The target was ModE, a molybdate-responsive transcriptional regulator from Gammaproteobacteria. Its binding site comprised a strand near the N-terminus and the neighbouring helices and loops. Every gain, loss or tie described here, like every structure, was computed rather than measured.

Target sequence: MKNTEILLTIKLQQALFIDPKRVRLLKEIQQCGSINQAAKNAKVSYKSAWDHLEAMNKISPRPLLERNTGGKNGGGTALTTYAERLLQLYDLLERTQEHAFHILQDESVPLDSLLTATARFSLQSSARNQFFGRVAQQRIIDSRCVVDVNVQGLPTPLQVSITTKSSARLKLITEKEVMLMFKAPWVKISEQPLANQPNQFPVNIKSLNEEEAILQFAESNIEFCATVHQPNQWQIEQQVWIHIDQEQIILATLG

Starting 63-residue minibinder: LSENQVRITSVLYIFQDENGEWKYTVITIIETADRLIYIEYDSDGRSIIEEYLNGKRIRRIRN

The binder's first strand paired with the target strand through backbone hydrogen bonds, from binder N4 to I14. Each round applied substitutions to the reference, the best design up to that point.

Round 1 tested V6→D/I14→F/E51→L. On the first strand, V6 had rested against target K2 and F101, and I14 against target L12; E51, on the fourth, had touched target L111. In silico, the substitutions were expected to lower affinity. No reliable binding geometry emerged. A carboxylate beside the target's F101 ring was one plausible cost.

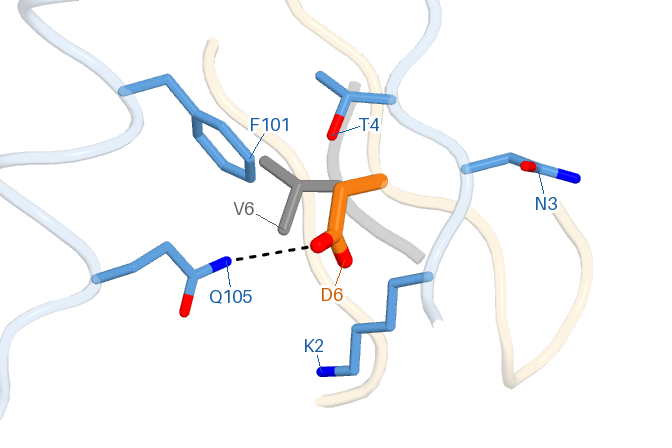
Binder V6→D near target K2, T4 and F101, with the old side chain gray, the new one orange and target residues blue. In every panel, a dashed line is a polar contact in that particular model; the text goes by what most predictions agree on, which may be fewer bonds.

Round 2 introduced Y24→L/V26→H on the second strand, where Y24 had grazed target Q124 and V26 had lacked a steady partner. When assessed computationally, the binder performed much like the reference, which was retained. The binder shifted, with L24 brushing target S122 and L123, and H26 brushing target Q97, T118 and S122. Such marginal contacts probably added little.

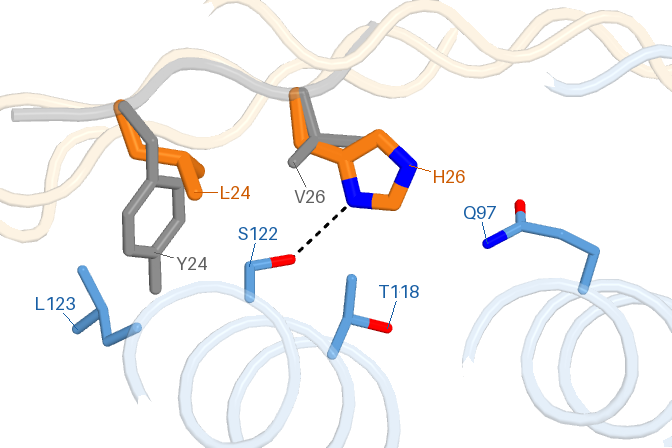
Binder Y24→L/V26→H near target Q97, T118, S122 and L123, with the old binder overlaid on the new pose.

Round 3 combined T28→D/R59→L. Second-strand T28 had made no lasting contact, while fifth-strand R59 had leaned on target L111. Predicted binding was worse than that of the reference. The complex was too uncertain to show why, although aspartate generally suits a strand less well than threonine.

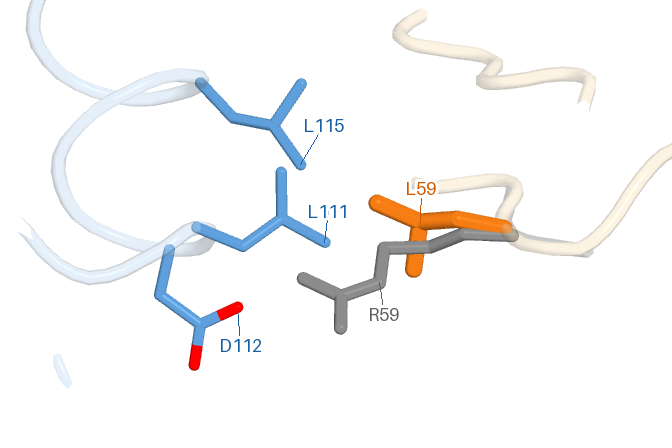
Binder R59→L near target L111, D112 and L115, with the variant overlaid on the earlier pose.

Round 4 made L12→N/Y41→E. Binder L12 had paired with the backbone of target T9 and K11 and touched target I10; third-strand Y41 had met target S122. The binder showed a predicted loss in affinity relative to the reference and could not be placed reliably. Both substitutions removed nonpolar surface that may have supported the interface.

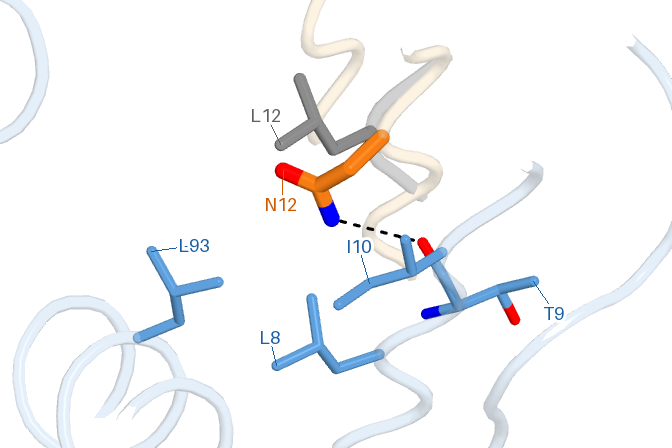
Binder L12→N near target L8, T9, I10 and L93.

Round 5 tested V6→Y/E51→V, replacing the valine beside target K2 and F101 and the glutamate beside target L111. In silico, the pair lowered affinity. The binding geometry was unresolved. Together with round 1, this suggested that binder position 6 suited a compact nonpolar residue, but both variants had also lost E51.

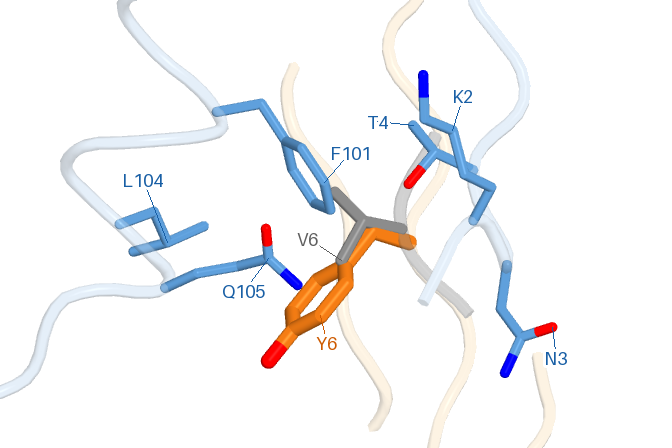
Binder V6→Y near target K2, F101, L104 and Q105.

Round 6 introduced Y13→F/W22→F. First-strand Y13 had lain against target K11, and second-strand W22 against target L12 and Q13. On computational assessment, the binder underperformed the reference. No dependable contacts emerged. The smaller ring at position 22, or the loss of either side chain's hydrogen-bond donor, may have mattered.

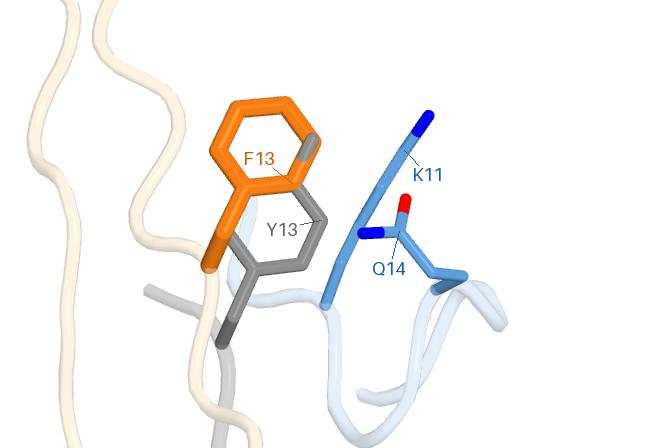
Binder Y13→F near target K11 and Q14.

Round 7 made L12→F/R59→Q, at residues that had touched target I10 and L111, respectively. Modelled binding was worse than that of the reference, and the binder's placement was uncertain. With round 4, this hinted that binder position 12 needed leucine's size as well as its hydrophobicity, though neither round isolated it.

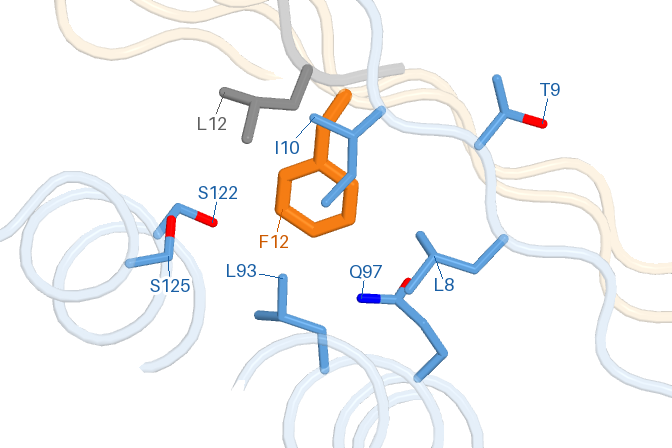
Binder L12→F near target L8, I10, L93 and Q97.

Round 8 combined N4→Y/I8→H/S10→Q. All three residues had joined in the backbone pairing; I8 had also touched target T4 and F101, and S10 had hydrogen-bonded to target Q97. A large loss in affinity was predicted, with no credible binding mode. Polar histidine beside target F101 and a longer side chain at position 10 may have disturbed the paired strands.

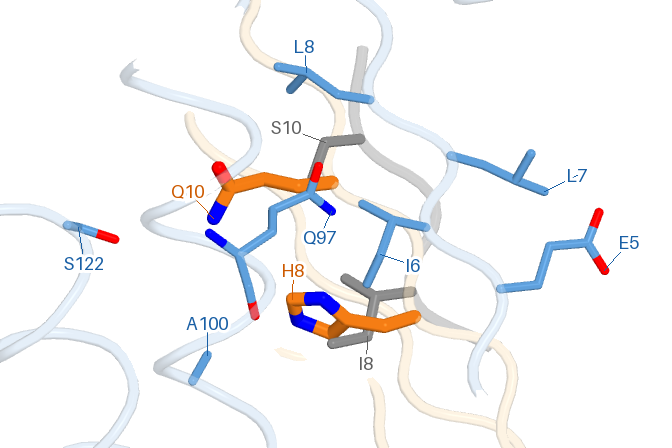
Binder I8→H/S10→Q near target I6, L8, Q97 and A100.

Round 9 tested Y13→D/Y24→D. Y13 had rested against target K11, whereas Y24 had only skimmed target Q124. In silico, the substitutions raised affinity greatly, and this variant became the reference. D13 kept the K11 contact, reached target Q14 and hydrogen-bonded to its backbone, while D24 formed a salt bridge with target R120. The binder shifted, bringing its I14, W22 and V26 against target R120, Q124 and T116, respectively. Contacts of W22 with target L12 and of I61 with target L254 were lost. Short acidic side chains probably complemented these two basic spots, although their separate shares were unknown.

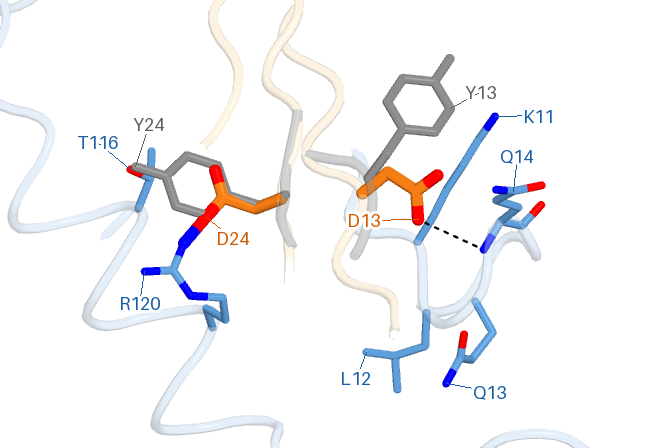
Binder Y13→D/Y24→D near target K11, Q14, T116 and R120, with the old binder overlaid on the new pose.

Round 10 introduced N4→D/D24→Y. Loop residue N4 had bonded to the backbone of target N3, and D24 had paired with target R120. When assessed, the binder was predicted to underperform the reference. D4 preserved the backbone bond, but Y24 found no steady partner, and in the shifted pose binder I14, W22 and V26 lost their recently gained contacts. Removal of the salt bridge was the likelier cause.

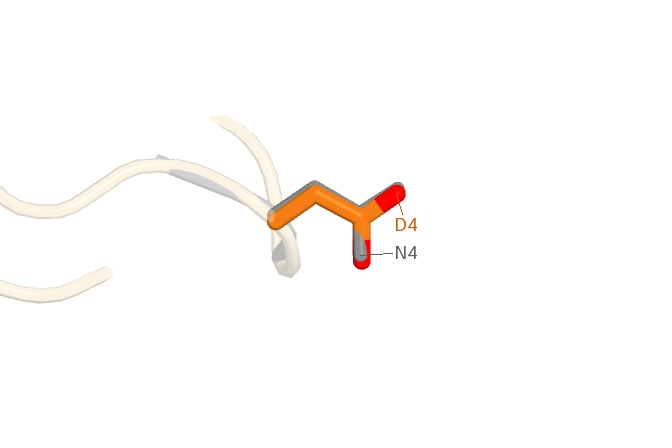
Binder N4→D, with the old binder overlaid on the new pose and no target residue close enough to draw.

Round 11 made N4→Q/L12→E. N4 had paired with the target backbone at N3, and binder L12 with it at T9 and K11. Predicted binding was far worse than that of the reference. No trustworthy complex was obtained. A charge at position 12 may have been poorly accommodated, consistent with the earlier replacements of this leucine.

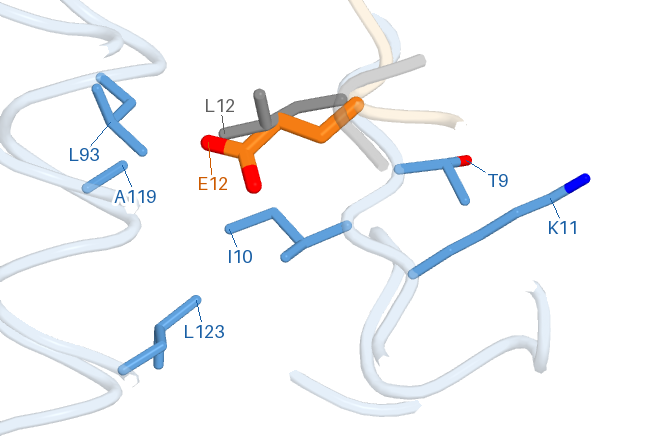
Binder L12→E near target I10, L93, A119 and L123, with the variant overlaid on the earlier pose.

Round 12 combined Q5→L/D24→Y. First-strand Q5 had grazed target N3, and D24 had held target R120. The binder showed a large computed loss in affinity relative to the reference. L5 settled against target N3, but Y24 was unengaged, and binder I14 and W22 parted from target R120 and Q124 as the pose moved. The added contact apparently could not offset these losses.

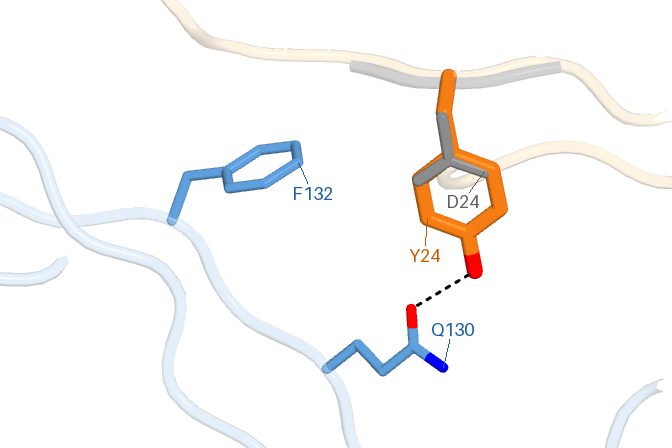
Binder D24→Y near target Q130 and F132, with the old binder overlaid on the new pose.

Round 13 tested D13→L/E18→K. D13 had touched target K11 and bonded to the backbone of target Q14; E18, in a loop, had no regular partner. In silico, the pair sharply lowered affinity. The binder could not be positioned with confidence. Leucine's side chain could not supply the hydrogen bond, and both substitutions made the binder less negative, which may have suited this site poorly.

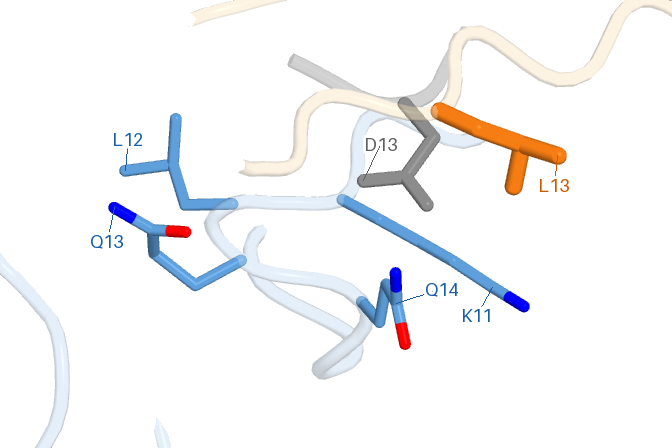
Binder D13→L near target K11, L12, Q13 and Q14, with the variant overlaid on the earlier pose.

Round 14 introduced V11→F/F15→Y/R59→K. On the first strand, V11 had contacted target T9 and K11, and F15 target Q13; R59 had formed a salt bridge with target E107. Assessed computationally, the binder fell far short of the reference. F11 kept only the T9 contact, Y15 stayed against target Q13, and K59 lost the salt bridge despite retaining the charge. The missing K11 and E107 contacts could each have contributed.

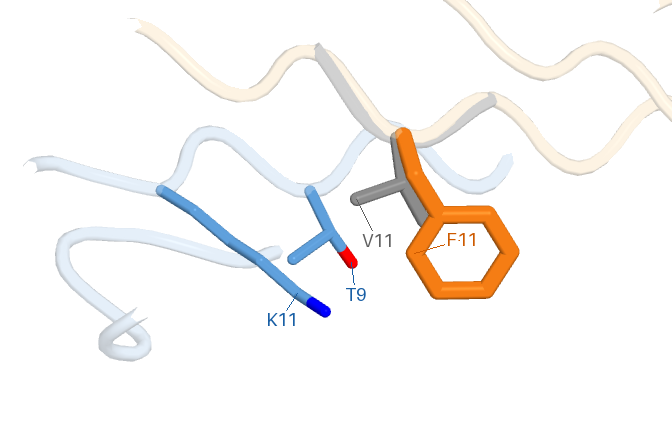
Binder V11→F near target T9 and K11, with the old binder overlaid on the new pose.

Round 15 made Q16→K/D24→Y/V26→S. These residues had provided a backbone hydrogen bond to target Q13, the salt bridge to target R120 and a contact with target T116, respectively. Binding was predicted to be worse than that of the reference. K16 kept the backbone bond, but neither Y24 nor S26 held a contact, and the displaced binder also lost contacts through I14, W22 and Y41. The recurring pattern implicated D24→Y, although it was never tested alone.

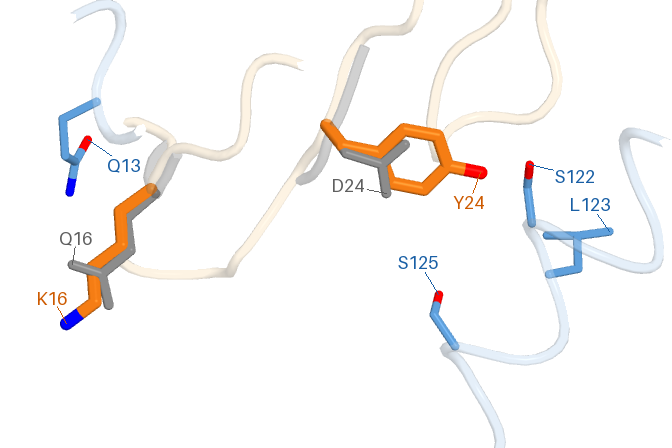
Binder Q16→K/D24→Y near target Q13, S122, L123 and S125, with the old binder overlaid on the new pose.

Round 16 combined F15→Q/Q16→L/Y41→F. F15 and Q16 had both engaged target Q13, and Y41 had lain against target S113. A large loss in affinity relative to the reference was predicted. Both Q13 contacts survived, but F41 moved to target A119 and L123, while binder I8, I14 and W22 lost target T4, R120 and Q124, respectively. Without its hydroxyl, the ring may have favored a more hydrophobic patch at the expense of the wider interface.

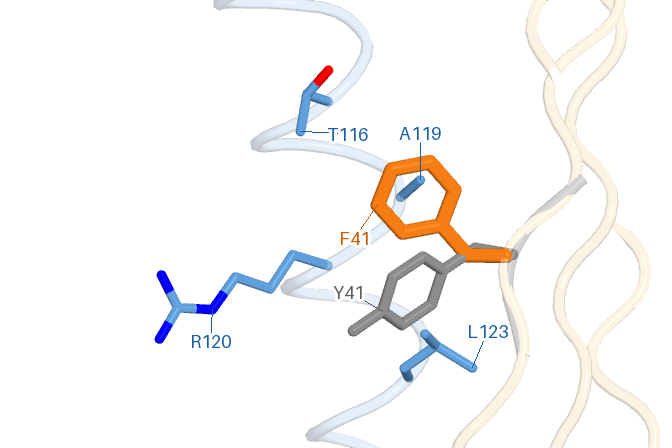
Binder Y41→F near target T116, A119, R120 and L123, with the old binder overlaid on the new pose.

Round 17 tested T28→S/R46→Y/R57→L. T28 had lightly touched target Q97, while R46 and R57, on the fourth and fifth strands, had no stable target contacts. In silico, the substitutions raised affinity, and the variant became the reference. S28 sat against target P110, and binder Y41 exchanged its contact with target S113 for a hydrogen bond to the backbone of target L111. The smaller serine may have let this target loop approach more closely. Y46 and L57 remained unengaged, so contacts did not explain any part they played.

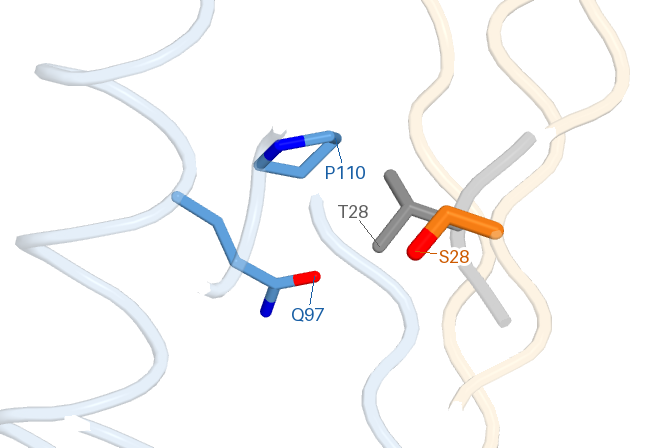
Binder T28→S near target Q97 and P110.

The round 17 design was the best overall. It carried Y13→D/Y24→D/T28→S/R46→Y/R57→L, had a confidently modelled interface and was predicted to bind far better than the starting design.

Final sequence: LSENQVRITSVLDIFQDENGEWKDTVISIIETADRLIYIEYDSDGYSIIEEYLNGKLIRRIRN

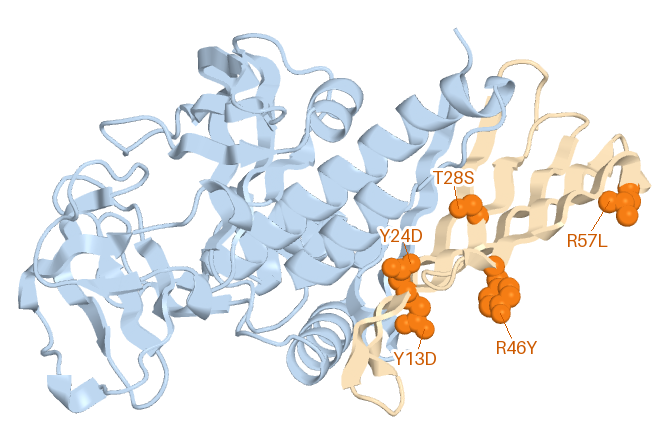
The whole final complex, with the target pale blue, the binder pale orange and side chains that differ from the start as orange spheres.

The predictions favored a binder whose first strand paired with the target backbone from N3 to Q13. Along that strand they favored aliphatic side chains: V6 and I8 against target F101, L12 against target T116, and I14 against target L12, A119, R120 and L123. Binder R7 added a salt bridge to target E5, and S10 a hydrogen bond to target Q97. The largest predicted gain came from two aspartates introduced together, D13 beside target K11 and Q14, and D24 opposite target R120, which the binder's W22 ring also contacted. The target loop from E107 to L111 was best met by a small residue at binder position 28, a hydrogen-bonding tyrosine at 41 and arginine at 59.

The predictions disfavored variants with polar, charged or aromatic replacements at binder positions 6, 8 and 12, or phenylalanine at 11 or 14, as well as those that gave up either aspartate, W22, Y41 or R59. Because every round changed several residues, each of these single-position preferences remained an inference.